The target is a reverse transcriptase from Plakobranchus ocellatus, possibly a single domain of it.

Target sequence: MYTHTNSSFKSSTDGQTYKITQGPLTCNSNNIIYLITCQKCFKQYVGQTCQTLRSRFYHHRFTIHNDRDTPVAKHFNLIDHNIQHLNIIAIDHLPHSDTISRLNKETFWIHTLKTTEPQGLNMNEQSSFLIHLRQSF

Starting minibinder sequence: MKRPMTKKDRDMLYKALKRRVDEGKLSKDEVMEVVEQLMKYDRENFSKEELKKAKKQYDELVKELKKLLQ

This is the structural model for those sequences.
């Protein structure tokens, strides 16, 4: 159930716990970073959206239903997996943010929570992206 | 602090953008916002041949985005 307000979140990969510091976040919050945790296998996925968490969840549900070739959809369509295992929460908020700023913060949380393949669901990417963007912008 | 975008910055931003499009996690408006920043760099720094290649890459990126959002 994604409707409950959370005060903290945890990396399934290394067990580290983090606090949500950007005020209360709900399914109606927009310009957020969010965390999906699979309740079956506990693999995690970090994403961002300029829309609300609710809207983004409906889009993920749509991609799962239509068996799209995207990481979340592929995972929840695995044998013994389904959408009921999908837990989603907002973990950070960037009000009035541009897309590059949200991508930078998304990348920060991907590496901090260690959600890239194979331990998580995010596609691998070079960590130097985060370093350069922080220096540039 | 803002500094000018370098070629390395531009290439890394493009790779980050493409990966997120492939993951199906970006709206058309978000993609175009980033593409506009990339094109600003390209117009100032690329040859005619490089500009043609970049344009093709952006067109393919938008085409892939439309497939994933349908």
């Amino acid at each position: 159930m994604y409707t409950h307000t959370n005060s903290s979140f945890k990396s399934s990969t290394d067990g580290q716990t983090y606090k949500i510091t950007q005020g209360p976040l709900t399914c109606n919050s927009n310009n957020i970073i969010y965390l999906i945790t699979c309740q079956k296998c506990f693999k995690q996925y970090v994403g961002q959206t300029c829309q609300t968490l609710r809207s983004r969840f409906y889009h993920h549900r749509f991609t799962i239903h239509n068996d799209r070739d995207t990481p979340v959809a592929k995972h929840f369509n695995l044998i013994d997996h389904n959408i009921q295992h999908l837990n989603i929460i907002a973990i950070d908020h960037l009000p009035h943010s541009d897309t590059i700023s949200r991508l930078n913060k998304e990348t920060f949380w991907i590496h901090t929570l260690k959600t890239t393949e194979p331990q998580g669901l995010n596609m691998n990417e070079q960590s130097s992206f985060l370093i350069h963007l922080r220096q540039s912008f | 602090m803002k500094r000018p975008m370098t070629k390395k910055d531009r290439d890394m931003l493009y790779k980050a953008l493409k990966r997120r499009v492939d993951e199906g996690k970006l709206s058309k408006d978000e993609v175009m916002e980033v593409v506009e920043q990339l094109m600003k760099y390209d117009r100032e720094n690329f040859s005619k041949e490089e500009l043609k290649k970049a344009k093709k890459q952006y067109d393919e990126l938008v085409k892939e985005l439309k497939k994933l959002l349908q």

All structures and effects on binding described here are computed, presumably reasonable guesses rather than measurements.

Mutant 1 carries p.Met12Phe in the binder's first helix, where methionine packs against target Phe129. Does this weaken or strengthen the binder's grip?

Prediction: It weakens it greatly, and the starting design remains the running best. No reliable pose emerges. A rigid ring may fit poorly where a flexible chain could adapt.

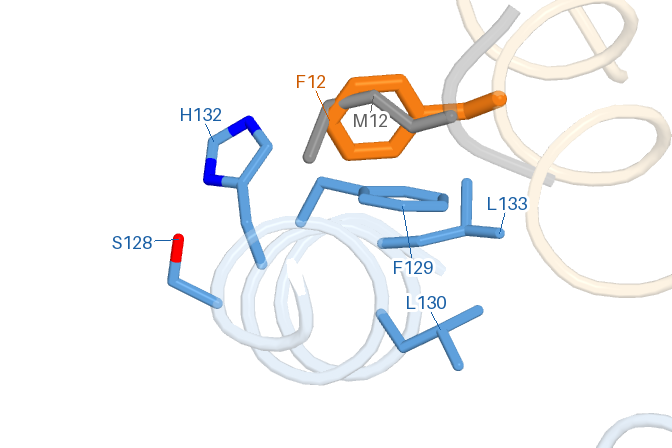
The p.Met12Phe site near target Phe129 and Leu133, with the old side chain gray, the new one orange and target residues blue. Each close-up shows one of several predicted models, with close polar atoms joined by dashes; only those that persist from model to model count as bonds in the text.

Mutant 2 combines p.Asp22Gln, p.Glu33Asn and p.Leu69Tyr. Binder Asp22 grazes target Asp69 and Thr70, and binder Leu69 grazes target His59. Glu33, in the binder's second helix, packs and hydrogen bonds with target Thr99 but lies near the like-charged Asp98. What is the effect on binding?

Prediction: Strongly negative. The complex cannot be placed with confidence. Asparagine removes a likely charge repulsion, yet any benefit is hidden, and the three substitutions cannot be judged separately.

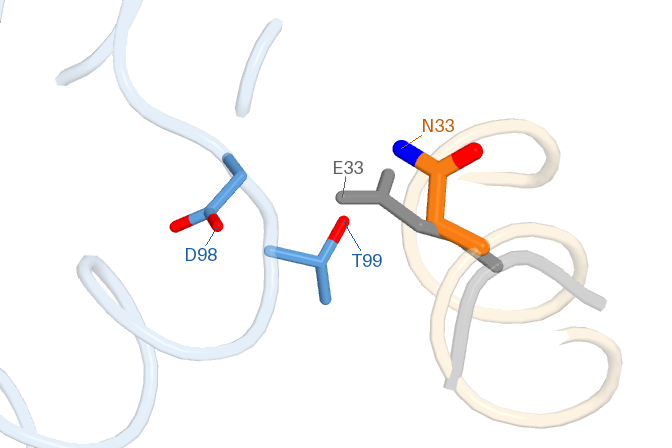
The p.Glu33Asn substitution overlaid on the earlier pose, with target Asp98 and Thr99.

Mutant 3 brings p.Asp22Ile, p.Gly24Leu and p.Glu33Arg. Binder Asp22 and Glu33 start with the contacts just described, while Gly24, in the loop after the first helix, brushes target Arg56, His59 and Thr70. Does this set hurt binding?

Prediction: Yes, badly. There is no dependable pose to inspect. Leucine might strain a loop that relies on glycine's flexibility, but either companion could be responsible.

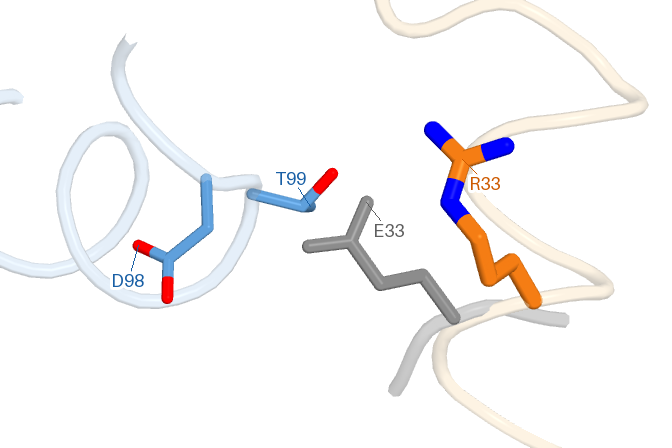
The p.Glu33Arg substitution overlaid on the earlier pose, with target Asp98 and Thr99.

Mutant 4 takes p.Glu33Arg alone, replacing the glutamate that bonds to target Thr99 beside Asp98. Is it likely to gain or lose affinity?

Prediction: Likely neither; affinity probably holds, and the running best stays. Arg33 only skims Thr99 and forms no salt bridge with Asp98. Elsewhere, binder Leu13 shifts from target Ile100 to Phe129, and binder Gly24 gains a backbone hydrogen bond to target Arg56. The Glu33 contacts seem dispensable, which directs suspicion in mutant 3 toward positions 22 and 24.

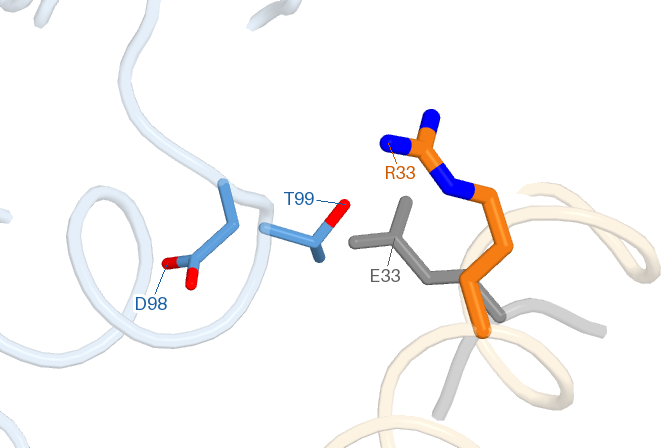
The p.Glu33Arg substitution beside target Asp98 and Thr99.

Mutant 5 joins p.Asp9Glu, p.Leu13Thr and p.Lys25Arg. Binder Asp9 hardly reaches target Ser136, and binder Leu13 rests on target Ile100. The binder's loop residue Lys25 hydrogen bonds to target Tyr45 and the Val46 backbone, and forms a salt bridge with Glu106. Is the grip weaker or stronger?

Prediction: Weaker, with no trustworthy pose. Threonine offers less nonpolar surface than leucine, and arginine's broad tip may not suit lysine's bonding partners, but neither explanation is tested alone.

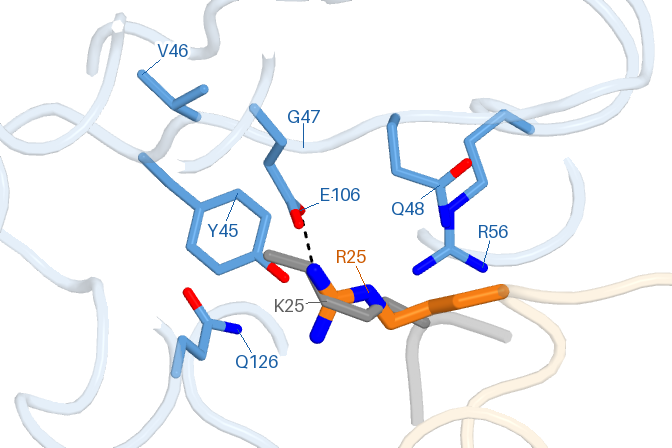
The p.Lys25Arg substitution among target Tyr45, Val46, Gln48 and Glu106.

Mutant 6 carries p.Glu23Lys at the end of the binder's first helix. The glutamate hydrogen bonds to target Tyr45 and the Met123 backbone, and packs against Pro71 and Met123. How does binding respond?

Prediction: Very negatively, and the pose becomes uncertain. Lysine reverses the charge and replaces a hydrogen bond acceptor with a donor, so it probably cannot serve the same partners.

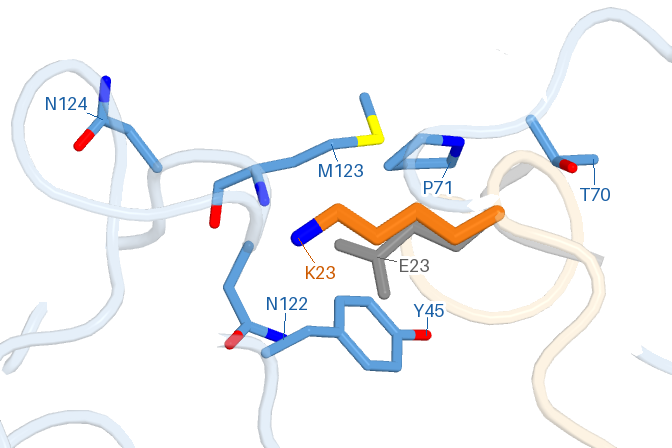
The p.Glu23Lys substitution overlaid on the earlier pose, near target Tyr45, Pro71 and Met123.

Mutant 7 combines p.Leu13Gln, p.Glu23Ile and p.Glu30Phe. Binder Leu13 touches target Ile100, and binder Glu23 bonds to target Tyr45 and Met123. Binder Glu30 packs against target Cys50 and Thr99 and forms a salt bridge with Arg102. Does binding suffer?

Prediction: Yes, severely. No convincing complex appears. Two carboxylates with polar partners turn nonpolar while a nonpolar contact turns polar, so there are several plausible causes.

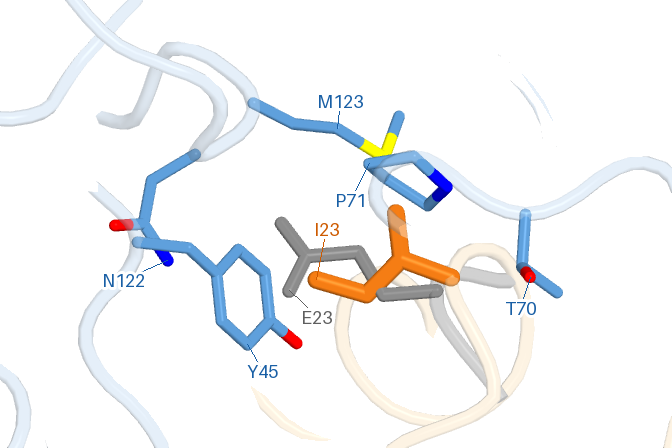
The p.Glu23Ile substitution overlaid on the earlier pose, near target Tyr45, Pro71 and Met123.

Mutant 8 carries p.Leu68Ile in the binder's third helix, where leucine makes a backbone hydrogen bond to target Arg68. Should we expect a gain or a loss of affinity?

Prediction: A gain, and this mutant becomes the running best. Ile68 has no lasting contact with the target. Elsewhere, binder Arg19 gains a salt bridge to target Glu125, binder Met12 reaches target Gln126, and binder Leu13 trades target Ile100 for Phe129. Binder Arg20 lets go of target Leu103 and Thr107. The benefit seems indirect, perhaps through helix packing, and the contacts do not settle its cause.

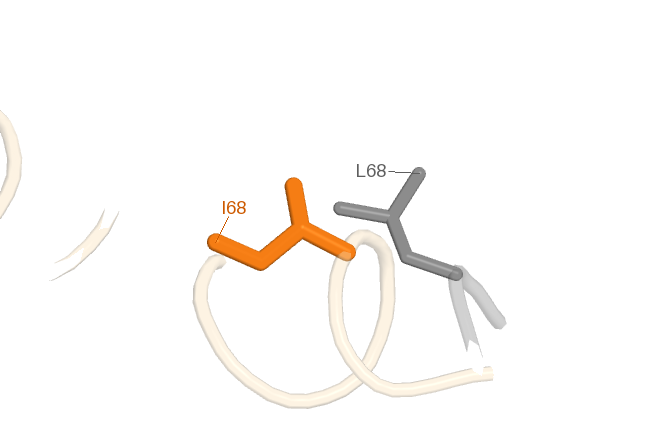
The p.Leu68Ile site with the old binder overlaid on the new pose and no target residue near enough to draw.

Mutant 9 adds p.Met12Leu, p.Gly24Asn and p.Leu26Asp to this new running best. Binder Met12 packs against target Gln126 and Phe129. In the binder's loop, the Gly24 backbone bonds to target Arg56, and Leu26 leans on target Leu103. Does the grip loosen or tighten?

Prediction: It loosens greatly, leaving no credible pose. Putting a charge against Leu103 is a plausible cost, though the other substitutions may contribute.

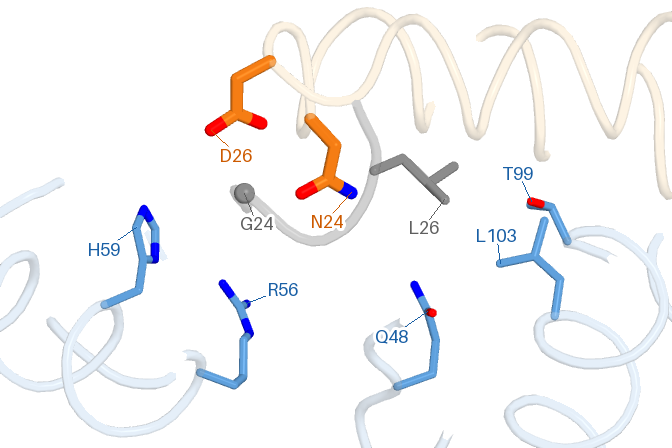
The p.Leu26Asp and p.Gly24Asn substitutions overlaid on the earlier pose, near target Arg56, His59 and Leu103.

Mutant 10 carries only p.Gly24Ile, at the binder glycine whose backbone bonds to target Arg56. What does this do to binding?

Prediction: The effect is strongly negative, and the binder has no settled placement. Glycine permits backbone angles that branched isoleucine resists, and it needs little room. Either property could matter here, consistent with the mutants containing leucine or asparagine at this position.

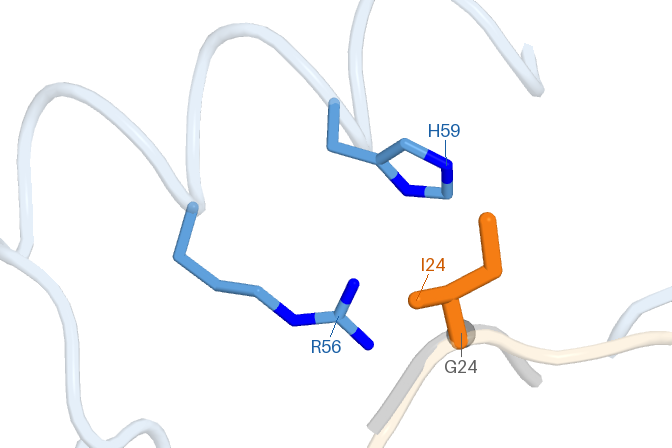
The p.Gly24Ile substitution beside target Arg56 and His59.

Mutant 11 groups p.Met12Lys, p.Arg19Met and p.Leu26Met. Binder Met12 touches target Gln126 and Phe129, and binder Leu26 touches target Leu103. Binder Arg19 packs against target Met123, bonds to the Asn124 backbone and pairs with Glu125. Do these substitutions harm binding?

Prediction: Yes, greatly, and the pose is unresolved. Methionine cannot reproduce arginine's salt bridge, and lysine brings charge to an aromatic contact, but the blame cannot be divided.

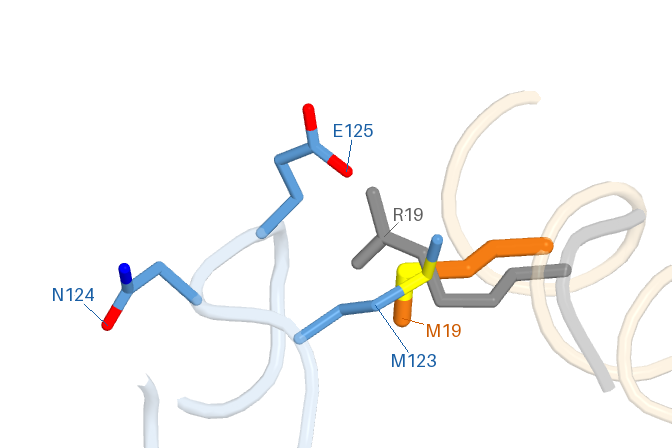
The p.Arg19Met substitution near target Met123, Asn124 and Glu125.

Mutant 12 carries p.Tyr41Phe in the binder's second helix, where tyrosine packs against target Ser136. Is affinity likely to rise or fall?

Prediction: Likely to fall sharply, with no reliable pose. Only a hydroxyl is removed. The position may prefer some polarity, but the tyrosine shows no hydrogen bond to the target, so the contacts leave this large effect unexplained.

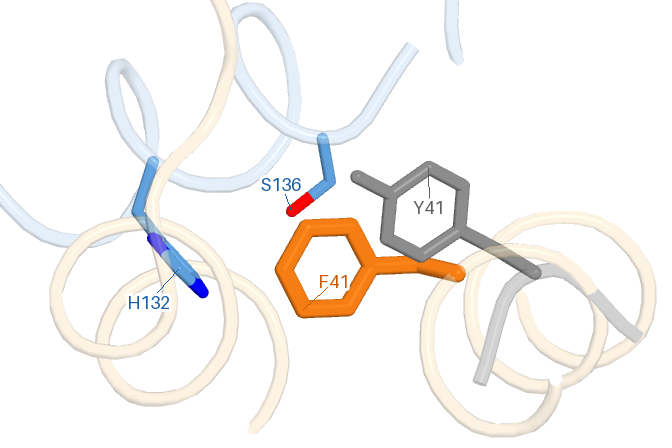
The p.Tyr41Phe substitution overlaid on the earlier pose, with target His132 and Ser136.

Mutant 13 carries p.Leu26Pro, replacing the binder's loop leucine that rests on target Leu103. Does it weaken or strengthen the hold?

Prediction: It weakens it substantially, and no placement is convincing. Proline shortens the nonpolar reach and constrains the backbone, so it may disturb both the Leu103 contact and the loop's shape.

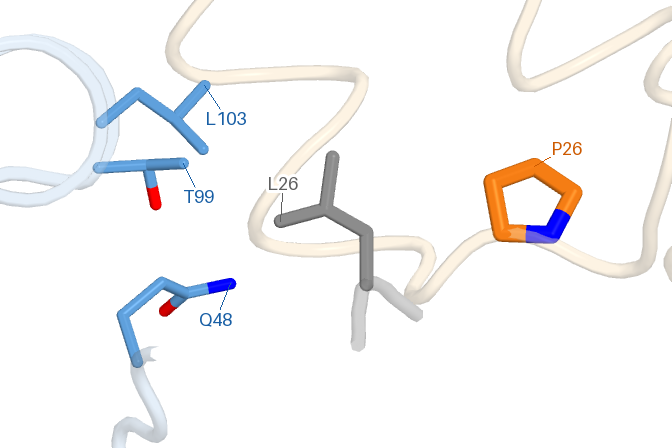
The p.Leu26Pro substitution overlaid on the earlier pose, near target Gln48, Thr99 and Leu103.

Mutant 14 combines p.Lys8Glu, p.Ala16Phe and p.Tyr41Gln. Binder Lys8 has no steady partner on the target. Ala16, in the binder's first helix, just grazes target Glu125 and Leu130, and binder Tyr41 packs against target Ser136. What is the effect on binding?

Prediction: Positive, and all three substitutions enter the running best. Phe16 packs against target Leu103, Glu125, Ser127, Ser128 and Ile131. Binder Glu8 makes no steady contact, binder Gln41 brushes target Ile100, and binder Leu13 and Leu38 lose touch with target Leu133. A ring filling space that alanine leaves empty is an attractive explanation, although no mutant isolates it.

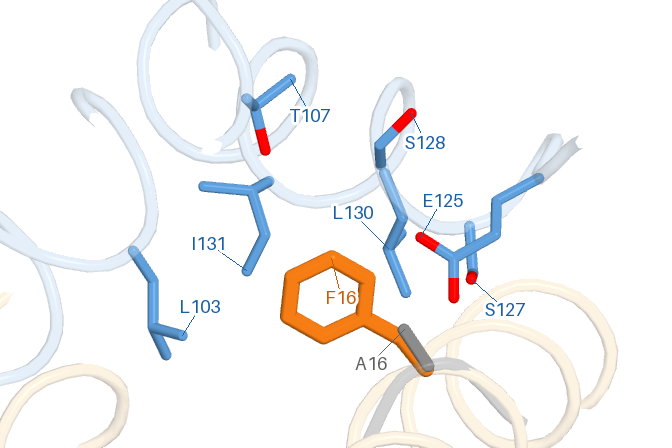
The p.Ala16Phe substitution among target Leu103, Glu125, Ser127, Ser128 and Ile131.

Mutant 15 carries p.Glu23Phe. In the running best, this binder glutamate hydrogen bonds to target Tyr45, makes a backbone hydrogen bond to Arg56 and packs against Pro71. Does the substitution hurt binding?

Prediction: Yes, considerably. Phe23 packs against target Thr70, Pro71 and Met123, but both hydrogen bonds disappear, as does the salt bridge from binder Arg20 to target Glu106. New contacts from binder Asp9 to target His132 and binder Phe16 to target Phe129 do not compensate. Together with the lysine and isoleucine mutants, this suggests that position 23 needs a hydrogen bond acceptor more than bulk.

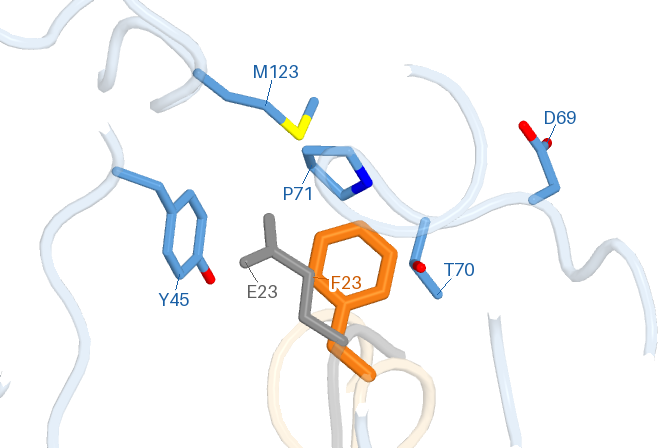
The p.Glu23Phe substitution near target Tyr45, Thr70, Pro71 and Met123.

Mutant 16 brings p.Met12Leu, p.Arg20Gln and p.Ser27Gly. Binder Met12 now only skims target Ser127 and Leu130. Binder Arg20 forms salt bridges with target Glu106 and Glu125, and the binder's loop residue Ser27 has no steady target contact. Is this variant likely to gain or lose affinity?

Prediction: Likely to gain, and it becomes the running best with all three substitutions. Gln20 hydrogen bonds to target Gln48, Glu106 and Gln126 and packs against Leu103. Binder Leu12 grazes target Ser128, Gly27 stays out of contact, and binder Phe16 gains target Gln126 and Phe129. An amide both donates and accepts hydrogen bonds, which may suit this mixed polar patch better than arginine, though the credit belongs to the set.

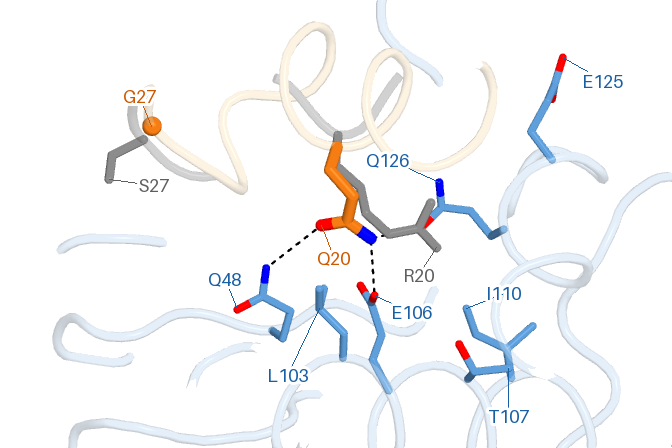
The p.Arg20Gln and p.Ser27Gly substitutions, with target Gln48, Leu103, Glu106 and Gln126.

Mutant 17 carries p.Asp9Glu in the binder's first helix, where aspartate makes no lasting target contact. Does the grip weaken or strengthen?

Prediction: Neither; it is essentially unchanged, and the substitution is not kept. The longer Glu9 reaches target Phe129 and Leu133, but a charged side chain probably gains little from these nonpolar neighbours.

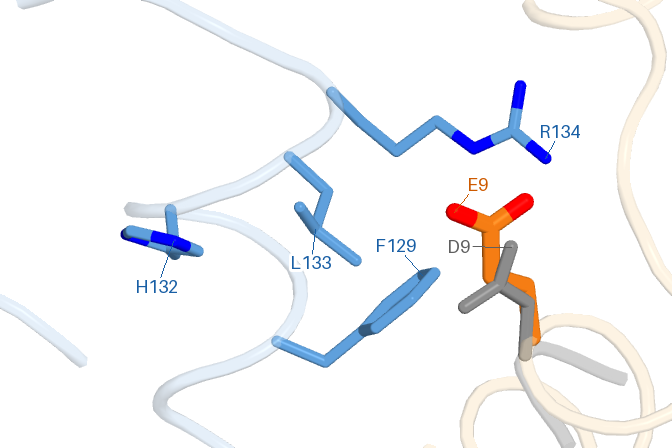
The p.Asp9Glu substitution near target Phe129 and Leu133.

Mutant 18 carries p.Leu26Arg, at the binder leucine that still packs against target Leu103. What is the effect on binding?

Prediction: Strongly negative, with no dependable pose. Arginine places a long, positive side chain at a nonpolar contact near target Arg102. Given the mutants with proline, aspartate and methionine here, leucine's shape may matter as well as its nonpolar character.

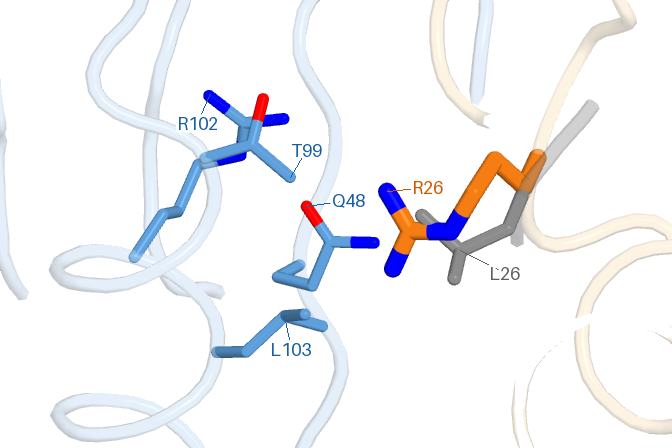
The p.Leu26Arg substitution near target Thr99, Arg102 and Leu103.

Mutant 19 combines p.Met5Gln, p.Phe16Tyr and p.Glu30Tyr. Binder Met5 has no steady target partner, binder Phe16 packs against target Leu103, Gln126 and Phe129, and binder Glu30 pairs with target Arg102. Does this combination hurt binding?

Prediction: Yes, severely, and the complex is no longer confidently placed. A hydroxyl may be unwelcome at position 16, and tyrosine at 30 cannot keep the salt bridge, but their effects are not separated.

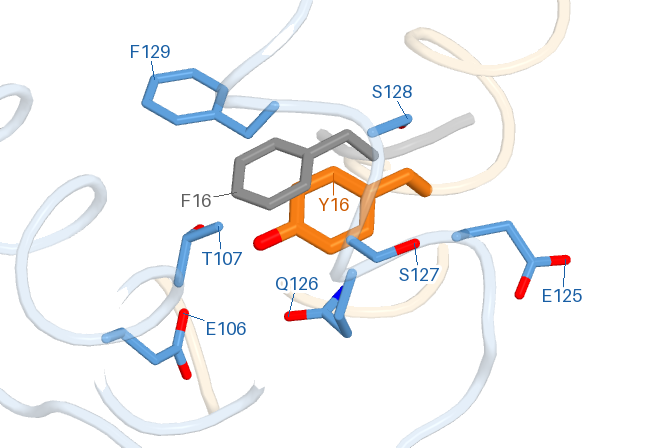
The p.Phe16Tyr substitution overlaid on the earlier pose, near target Glu106, Gln126 and Phe129.

The overall best is mutant 16, which has a confidently modelled interface and is predicted to bind far better than the start. It carries p.Lys8Glu, p.Met12Leu, p.Ala16Phe, p.Arg20Gln, p.Ser27Gly, p.Tyr41Gln and p.Leu68Ile.

Final sequence: MKRPMTKEDRDLLYKFLKRQVDEGKLGKDEVMEVVEQLMKQDRENFSKEELKKAKKQYDELVKELKKILQ

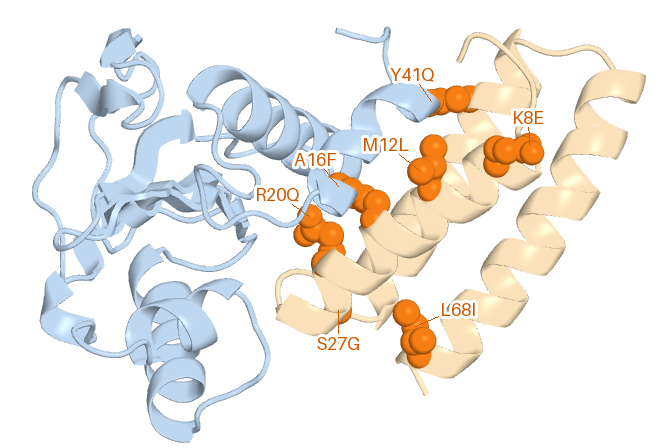
The final complex, with the target pale blue, the binder pale orange and side chains that differ from the start as orange spheres.

For this target, the predictions favor nonpolar side chains against Leu103, Phe129 and Ile100. Binder Phe16 and Leu26 cover Leu103, Leu13 joins Phe16 at Phe129, and Val34 and Leu38 meet Ile100. Beside this packing, they favor well-matched polar groups: binder Gln20 for target Gln48, Glu106 and Gln126, binder Glu23 for target Tyr45, binder Lys25 for target Tyr45 and Glu106, and binder Glu30 for target Arg102. Glycine is preferred at binder position 24, with its backbone bonded to target Arg56.

The evidence is clearest at binder positions 23, 24 and 26, where single substitutions argue against lysine or phenylalanine at 23, isoleucine at 24, and proline or arginine at 26. Phenylalanine at 12 or 41 is also disfavored in the backgrounds tried, while positions 9 and 33 tolerate the single substitutions tested. Above all, the predictions favor preserving the binder's 23 to 26 segment and avoiding trades of its hydrogen bonds for extra bulk.